# Antibody Fv mutations against the cytochrome bc1 complex Rieske iron-sulfur subunit of Streptomyces

Target sequence: MVVTQPTAGEFKAFSAVCTHQGCLVNKVADGTIDCPCHGSKYRIADGSVAHGPATRPLPAEEIIVSGESITLA

Starting Fv, with VH and VL each numbered sequentially: VH: EVQLVQSGAEVKKPGASVKVSCKASGFTFTYLFMHWVRQRPGQGLEWIGWINPYDGYTMFDPKFQGKARITVDASISTAYLELSRLRSDDTAVYYCSRSGLDYWGQGTLVTVSS VL: AVVMTQTPLSLPVTLGQPASISCKSSQSLVYGDRPAFVNWFQQRPGQSPKRLIYLASNRDSGVPDRFSGSGSGTDFTLKISRVEAEDLGVYYCWQDLDDPLTFGQGTKLEIK

A model of the two together, with the target as the first chain:
């Protein structure tokens, strides 16, 4: 699971498995979630593809935010 | 150390089905795709498809749509390939591999003969 | 589907001499500024395939530096600078830009 904060206090969660060829994404920086294998990038707000070769978005996951804790729903 | 250990050889008659297993160890099973690839006698490699063990999503070469089914049991870190309506030209070694195709199972010979 | 075409299909060589295998794809394997999405296997007799090269030119861990990959666009080459007896087997190129993943036909390296 990858957790992002597109705006202050608003958290999003996505699958960490790259939709291109199944590498684990390893970086969240500069508004994207990045896969190291082939260079796919996904937007932190909704998991949509920002840069290919991936063509499908990262699946979203539901989370519970309680204080400083984040857990899967 | 990454290991992929496959089930043993199978002998089947035309029209039957077969289910080959691939047990993974040495990595987190749900973090990578599992691929299936076959190699017919004296021939090259043919990609069958992959599964994402995290969500069960699959992708197949069109020639295997409706012929192959790929599933997982994540509780035992195992992927399965099921082939239906077997024909003699389905005789092959079937391999599992993970994302990047960097580690491979030992292969499972499936022989289809009358 | 991307077609991968290897030449030659059979390559007899003398130990200690260089070997070169060509792989051509039916479409460009370059996406953006990344290396081409072409990779190479070695399959020794009776064994599973072993990845040698990924992303056109990166050697996997444990692969001797006598193996090198190169090329761009649609034309790729695997070279062995000095063939050793242990290099016997079949070599495949393959692409992972698009599904379905596709392989070349294989090049059988035979030592004279």
């Amino acid at each position: 699971m990858v957790v992002t904060q597109p705006t202050a206090g608003e958290f999003k969660a996505f699958s960490a498995v790259c939709t291109h060829q199944g590498c684990l994404v390893n970086k969240v920086a500069d508004g994207t979630i990045d896969c190291p294998c082939h260079g796919s990038k996904y937007r932190i707000a909704d998991g949509s593809v920002a840069h290919g070769p991936a063509t499908r978005p990262l699946p979203a996951e539901e989370i519970i935010v309680s204080g400083e804790s984040i857990t899967l729903a | 150390e990454v290991q992929l250990v496959q089930s043993g050889a199978e002998v089947k008659k035309p029209g039957a089905s077969v289910k080959v297993s691939c047990k993974a160890s040495g990595f987190t099973f749900t973090y990578l795709f599992m691929h299936w690839v076959r190699q017919r006698p004296g021939q090259g490699l043919e990609w069958i498809g992959w599964i994402n063990p995290y969500d069960g999503y699959t992708m197949f070469d069109p020639k295997f749509q409706g012929k192959a089914r790929i599933t997982v049991d994540a509780s035992i870190s195992t992927a399965y390939l099921e082939l239906s309506r077997l024909r003699s030209d389905d005789t092959a070694v079937y391999y599992c591999s993970r994302s990047g195709l960097d580690y491979w199972g030992q292969g499972t010979l499936v022989t289809v003969s009358s | 589907a991307v077609v991968m075409t290897q030449t030659p299909l059979s390559l007899p060589v003398t130990l200690g001499q260089p070997a070169s295998i060509s792989c051509k794809s039916s479409q460009s394997l370059v996406y953006g500024d990344r290396p081409a999405f072409v990779n190479w296997f070695q399959q020794r007799p009776g064994q599973s395939p072993k990845r040698l090269i990924y992303l056109a030119s990166n050697r996997d861990s444990g692969v001797p530096d006598r193996f090198s990959g190169s090329g761009s666009g649609t034309d790729f080459t695997l070279k062995i600078s000095r063939v050793e007896a242990e290099d016997l087997g079949v070599y495949y190129c393959w692409q992972d830009l698009d599904d379905p993943l596709t392989f070349g036909q294989g090049t059988k390296l035979e030592i004279k």

All structures and binding effects are computed predictions, with no experimental measurement behind them.

## Trial 1: VH Tyr57→His, VL Phe37→Tyr

VH Tyr57→His with VL Phe37→Tyr was predicted to diminish binding sharply relative to the reference, the best design so far and here the starting Fv. Tyr57 in CDR-H2 had packed against target Arg56, and Phe37 in CDR-L1 against target His38 and Pro53. The variant could not be placed reliably, leaving the cause open.

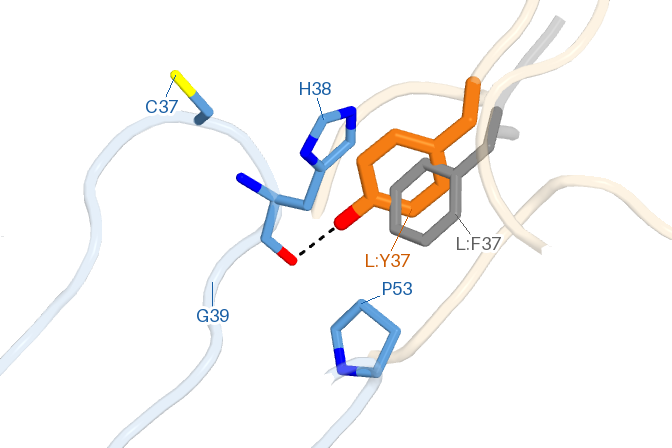
VL Phe37→Tyr near target His38 and Pro53, with the old side chain gray, the new one orange and target residues blue. Dashes in these pictures mark polar contacts in a single prediction; a bond that most other predictions lack is treated as absent in the text.

## Trial 2: VH Tyr57→Asp, VL Leu101→Asn

A large drop in predicted binding followed VH Tyr57→Asp and VL Leu101→Asn. Aspartate could in principle pair with target Arg56, but it lacks tyrosine's broad packing face. Leu101 in CDR-L3 had only grazed target Gln21. No dependable binding geometry emerged to separate their effects.

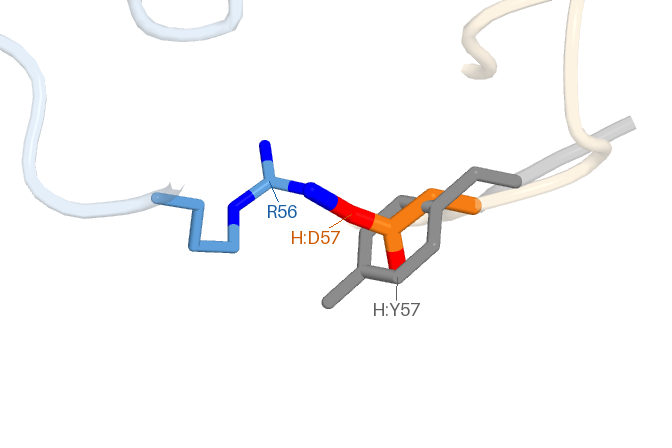
VH Tyr57→Asp beside target Arg56.

## Trial 3: VH Phe33→His, VH Tyr54→Lys

Together, VH Phe33→His and Tyr54→Lys were predicted to diminish binding greatly. Phe33 in CDR-H1 had covered target Val17, Thr19, Gln21 and Gly22, while Tyr54 in CDR-H2 lay against target Ser15 and Glu61, hydrogen-bonding to the latter. The new arrangement was uncertain, but a smaller, more polar histidine may have covered Phe33's patch poorly.

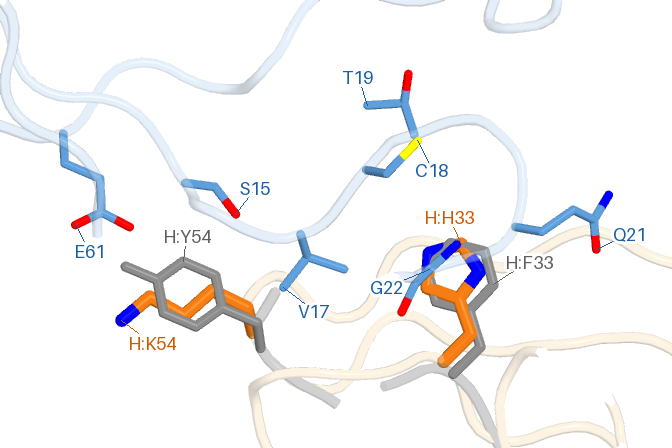
VH Phe33→His and Tyr54→Lys with target Ser15, Val17, Thr19, Gln21, Gly22 and Glu61.

## Trial 4: VH Tyr31→Met, VL Tyr31→Arg

Predicted binding fell steeply with VH Tyr31→Met and VL Tyr31→Arg. The CDR-H1 tyrosine had rested on target Leu24. Its CDR-L1 counterpart had lain along target His51, Gly52 and Pro53, hydrogen-bonding to the Gly52 backbone. A charged arginine may suit that uncharged stretch poorly, though the modelled complex was too doubtful to tell.

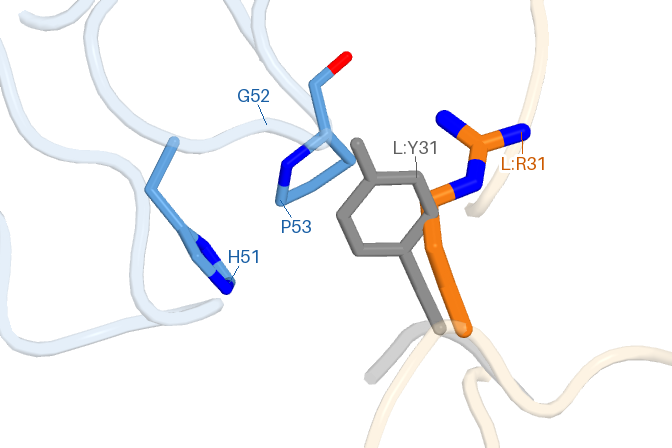
VL Tyr31→Arg, laid onto the earlier design's pose, near target His51, Gly52 and Pro53.

## Trial 5: VH Tyr57→Arg, VL Asp96→Glu

VH Tyr57→Arg plus VL Asp96→Glu was predicted to diminish binding. Asp96 in CDR-L3 had hydrogen-bonded to target His38 and, through its own backbone, to target His20. Glutamate's extra length could have upset that fit, and Arg57 could have repelled target Arg56. Neither inference could be checked against a trustworthy structure.

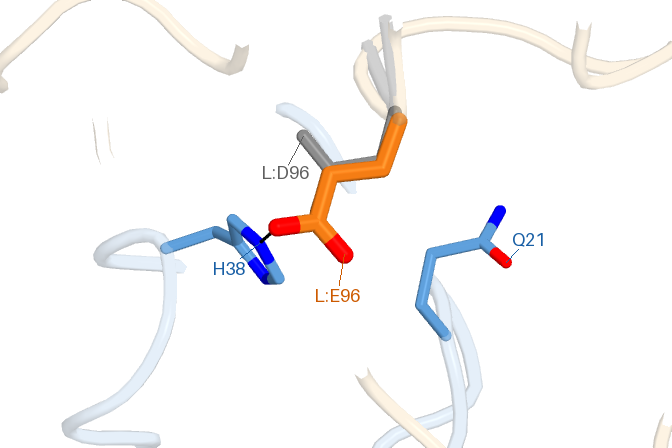
VL Asp96→Glu near target Gln21 and His38.

## Trial 6: VH Tyr57→His, VL Phe37→Met

Combining VH Tyr57→His with VL Phe37→Met left predicted binding essentially unchanged, and the reference stayed. His57 made only marginal contact with target Arg56, while Met37 preserved the packing on target His38 and Pro53. Since trial 1 also carried His57, its loss pointed to Tyr37, whose hydroxyl may have been hard to accommodate.

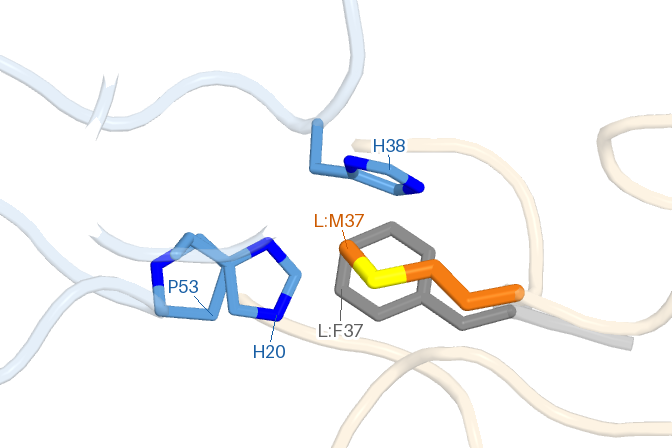
VL Phe37→Met with target His20, His38 and Pro53.

## Trial 7: VH Tyr57→Arg, VL Phe37→Glu

The pairing of VH Tyr57→Arg and VL Phe37→Glu was predicted to diminish binding severely. Both put charges where aromatic rings had packed, and no convincing complex resulted. Burying a carboxylate against target His38 and Pro53 would plausibly cost more than burying phenylalanine or methionine.

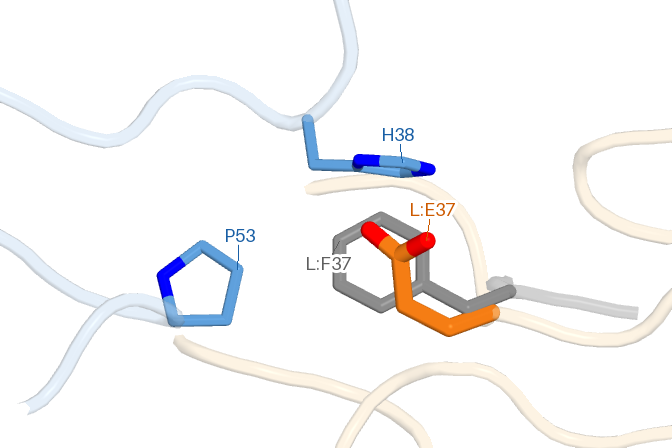
VL Phe37→Glu beside target His38 and Pro53.

## Trial 8: VH Asn52→Ser, VL Leu101→Ser

With VH Asn52→Ser and VL Leu101→Ser, predicted binding declined. Asn52 in CDR-H2 had merely brushed target Val17, as Leu101 had target Gln21, and the variant's position on the target was unresolved. Such faint contacts did not explain the loss, though either residue may have supported its own loop.

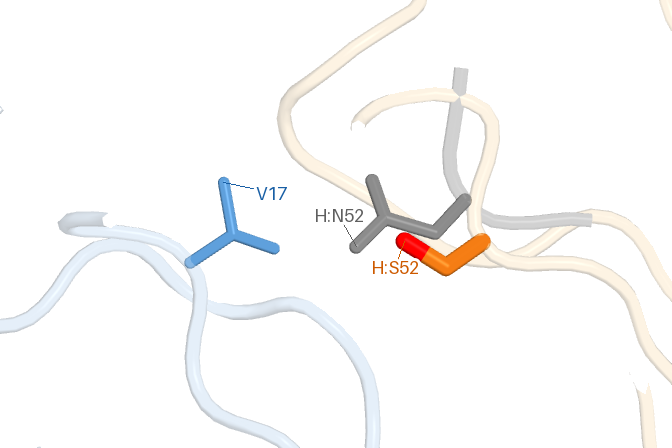
VH Asn52→Ser near target Val17.

## Trial 9: VH Tyr57→Ile, VL Arg34→His

VH Tyr57→Ile alongside VL Arg34→His was predicted to diminish binding. Arg34 in CDR-L1 had hydrogen-bonded to the backbone of target Pro36 and Cys37 and packed against target His38 and Gly39. Histidine is shorter and stiffer, and isoleucine offers target Arg56 no flat face. Either might have mattered, but the new contacts remained uncertain.

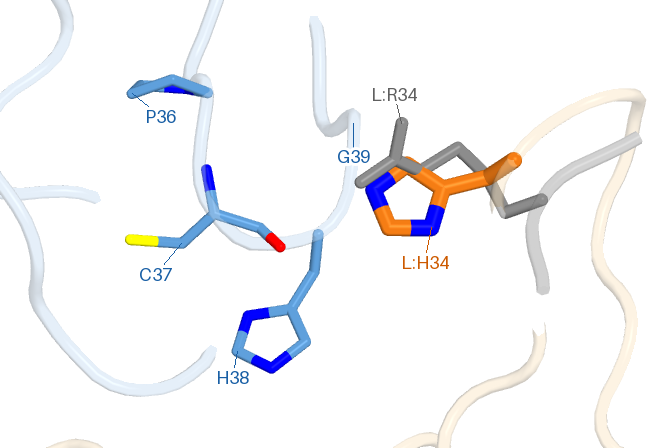
VL Arg34→His with target Pro36, Cys37, His38 and Gly39.

## Trial 10: VH Tyr31→Phe, VL Arg34→Met

VH Tyr31→Phe and VL Arg34→Met were jointly predicted to boost binding, and both entered the reference. Phe31 kept the contact with target Leu24 without a hydroxyl. Met34 gave up the hydrogen bonds to target Pro36 and Cys37 but still lay against target His38 and Gly39. Both preserved packing with less polar side chains, which perhaps lowered the cost of shedding water.

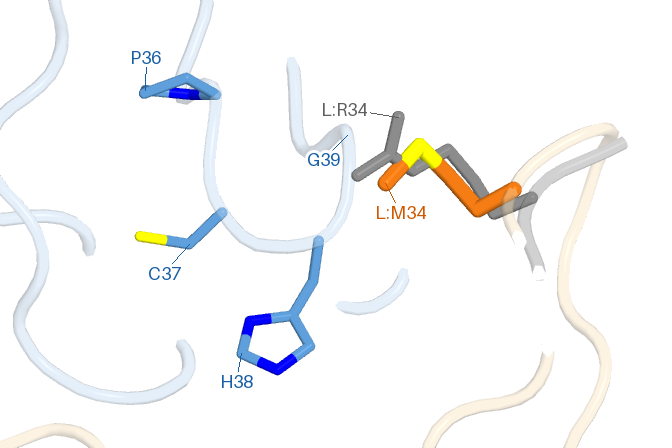
VL Arg34→Met with target Pro36, Cys37, His38 and Gly39.

## Trial 11: VH Phe31→Tyr, VH Tyr57→Arg

Reverting VH Phe31→Tyr while adding VH Tyr57→Arg was predicted to diminish binding. Tyr31 still met target Leu24. Arg57 packed against target Arg56 but brought two positive charges close together, a plausible penalty. Elsewhere, VH Leu32 gained contact with target Cys23, while VH Phe33 lost target Thr19 and VL Tyr31 lost target His51.

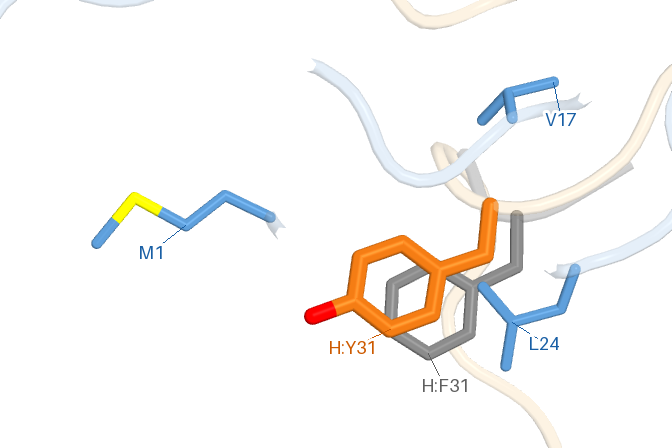
VH Phe31→Tyr near target Met1, Val17 and Leu24.

## Trial 12: VH Ser99→Tyr, VL Met34→His

Binding was predicted to fall heavily with VH Ser99→Tyr and VL Met34→His. Ser99 in CDR-H3 had sat against target Gly22, hydrogen-bonding to the backbone there and at target Gln21, so tyrosine may have been too bulky. His34 also replaced the flexible chain lying on target His38 and Gly39. As in trial 9, a His34 variant gave no reliable structure.

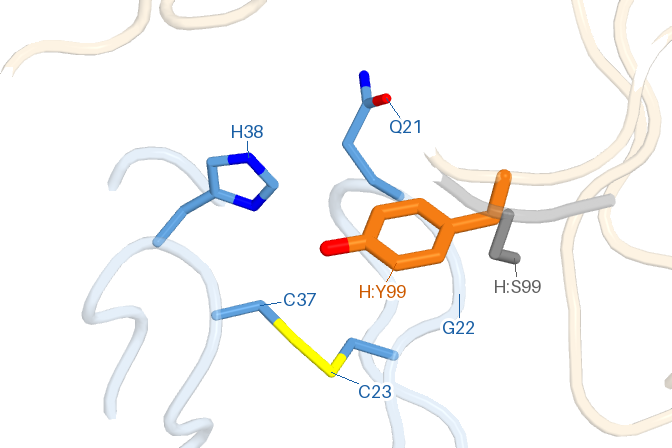
VH Ser99→Tyr among target Gln21, Gly22, Cys23, Cys37 and His38.

## Trial 13: VH Phe31→Ile, VL Leu97→Tyr

VH Phe31→Ile with VL Leu97→Tyr was predicted to diminish binding markedly. Branched isoleucine may not have reached target Leu24 as the ring did. Leu97 in CDR-L3 had bonded to target His20 through its own backbone, which a larger side chain could have displaced. The variant's placement was too uncertain to test either idea.

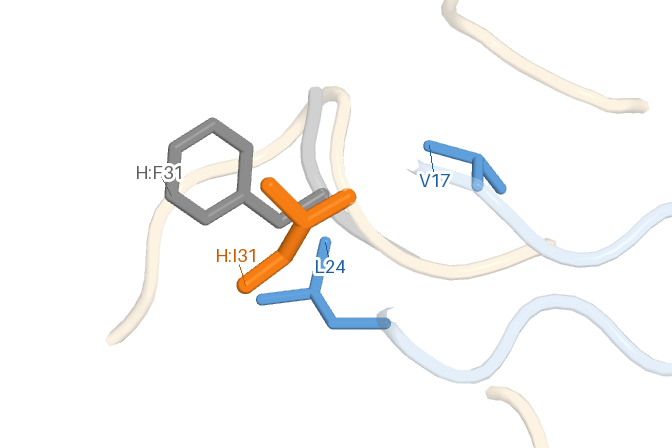
VH Phe31→Ile near target Val17 and Leu24.

## Trial 14: VH Gly100→Leu, VL Tyr31→Met

VH Gly100→Leu with VL Tyr31→Met was predicted to boost binding greatly, and the pair joined the reference. Gly100 in CDR-H3 had made no consistent target contact, whereas leucine packed against target Cys23. Met31 retained target Gly52 and Pro53 but lost target His51. The added hydrophobic contact was a plausible source of the gain, although neither mutation was tried alone.

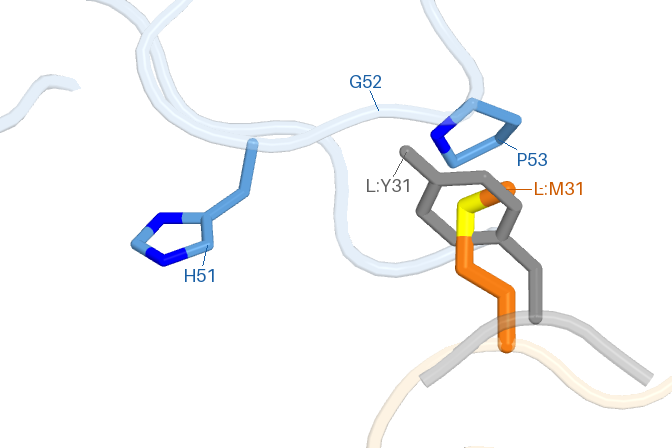
VL Tyr31→Met along target His51, Gly52 and Pro53.

## Trial 15: VL Met31→His, VL Leu97→Thr

Predicted binding diminished after VL Met31→His and Leu97→Thr. His31 kept the packing on target Gly52 and Pro53 and added a hydrogen bond to the Gly52 backbone. Thr97 preserved its backbone bond to target His20, and VL Asp96 gained contact with target Gln21. These contacts did not explain the decline; burying more polar side chains may have cost more than it returned.

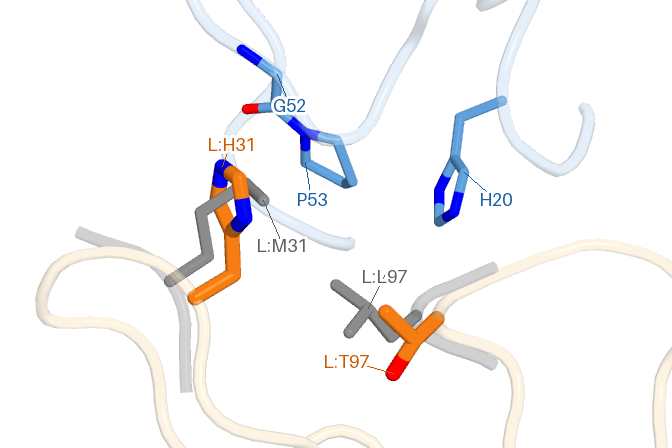
VL Met31→His and Leu97→Thr with target His20, Gly52 and Pro53.

## Trial 16: VH Asn52→Asp, VH Tyr57→Phe

The two conservative mutations VH Asn52→Asp and Tyr57→Phe were predicted to diminish binding. Asp52 still only skimmed target Val17, and Phe57 still lay against target Arg56, so the contacts offered no explanation. A new charge near valine or the missing hydroxyl could have contributed.

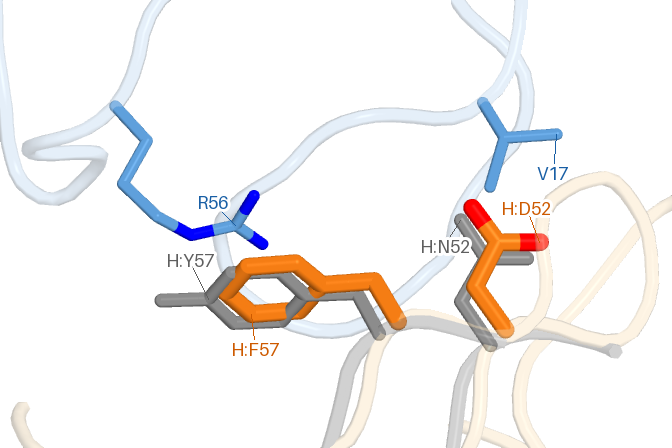
VH Tyr57→Phe and Asn52→Asp near target Arg56 and Val17.

## Trial 17: VH Ser99→Asn, VL Phe37→Thr

A large loss of binding was predicted for VH Ser99→Asn with VL Phe37→Thr. Asn99 kept the hydrogen bond to the target backbone at Gly22 but lost the one at Gln21. Thr37 still touched target His38 but no longer reached target Pro53, which VL Leu97 now contacted. Asparagine seemed to match the backbone less well, and threonine seemed too short to span both rings.

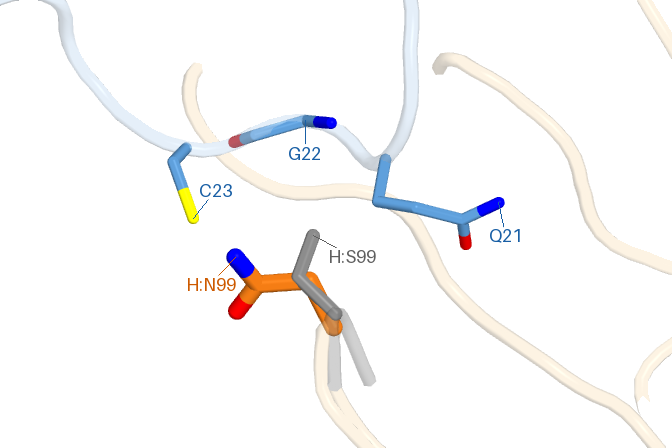
VH Ser99→Asn beside target Gln21, Gly22 and Cys23.

## Trial 18: VH Tyr54→Arg, VL Pro100→Ala

VH Tyr54→Arg with VL Pro100→Ala was predicted to boost binding, and both were kept. Arg54 replaced tyrosine's packing and hydrogen bond at target Glu61 with a salt bridge. Neither proline nor alanine at VL 100 steadily touched the target, but contacts shifted nearby in CDR-L3: Asp96 gained packing and Asp98 a backbone hydrogen bond with target Gln21, while Asp99 lost a hydrogen bond to it. VH Phe33 also reached target His20. Charge pairing, loop adjustment or both may have helped.

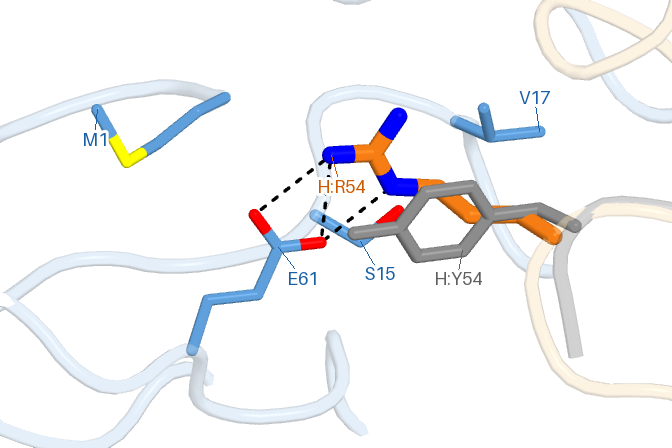
VH Tyr54→Arg with target Met1, Ser15, Val17 and Glu61.

## The final design

The best design overall came from trial 18 and carried VH Tyr31→Phe, Tyr54→Arg and Gly100→Leu with VL Tyr31→Met, Arg34→Met and Pro100→Ala. Its interface was modelled with confidence, and it was predicted to bind far more strongly than the starting Fv.

Final sequence: VH: EVQLVQSGAEVKKPGASVKVSCKASGFTFTFLFMHWVRQRPGQGLEWIGWINPRDGYTMFDPKFQGKARITVDASISTAYLELSRLRSDDTAVYYCSRSLLDYWGQGTLVTVSS VL: AVVMTQTPLSLPVTLGQPASISCKSSQSLVMGDMPAFVNWFQQRPGQSPKRLIYLASNRDSGVPDRFSGSGSGTDFTLKISRVEAEDLGVYYCWQDLDDALTFGQGTKLEIK

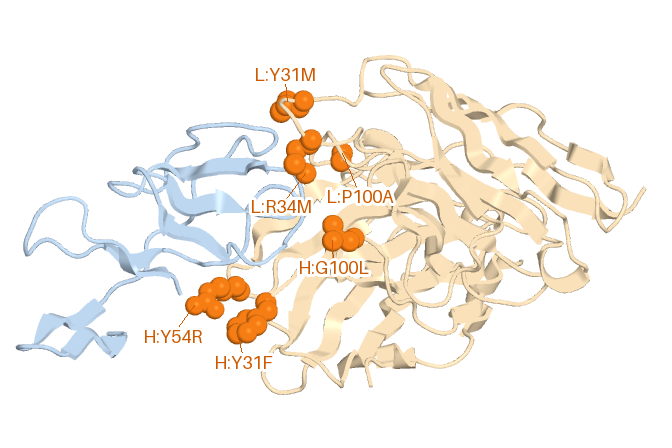
The whole final complex, with the target pale blue, the binder pale orange and side chains that differ from the start as orange spheres.

## What this target wants from a binder

The predictions favored nonpolar packing across the target's loops. On VH, that meant Phe31 on target Leu24, Phe33 over target Val17 and Thr19 through Gly22, and Leu100 on target Cys23. On VL, it meant Met31 on target Gly52 and Pro53, Met34 on target His38 and Gly39, and Phe37 spanning target His38 and Pro53, where methionine also appeared tolerable.

The favored polar contacts were specific. Small VH Ser99 bonded to the target backbone at Gln21 and Gly22, and VH Arg54 paired with target Glu61. The backbone of VL 96–99 bonded to target His20 and Gln21, while VL Asp96 engaged target His38 and VL Asp99 target Thr55. VH Tyr57 remained the preferred partner for target Arg56, with histidine apparently tolerated.

The predictions argued against arginine at VH 57, larger residues at VH 99, polar or charged residues at VL 37, histidine at VL 34, and casual changes to the lightly contacting VH Asn52 and VL Leu101. An extra hydrogen bond did not guarantee a predicted gain. Because mutations came in pairs, these preferences are firmer for the combinations than for any single residue.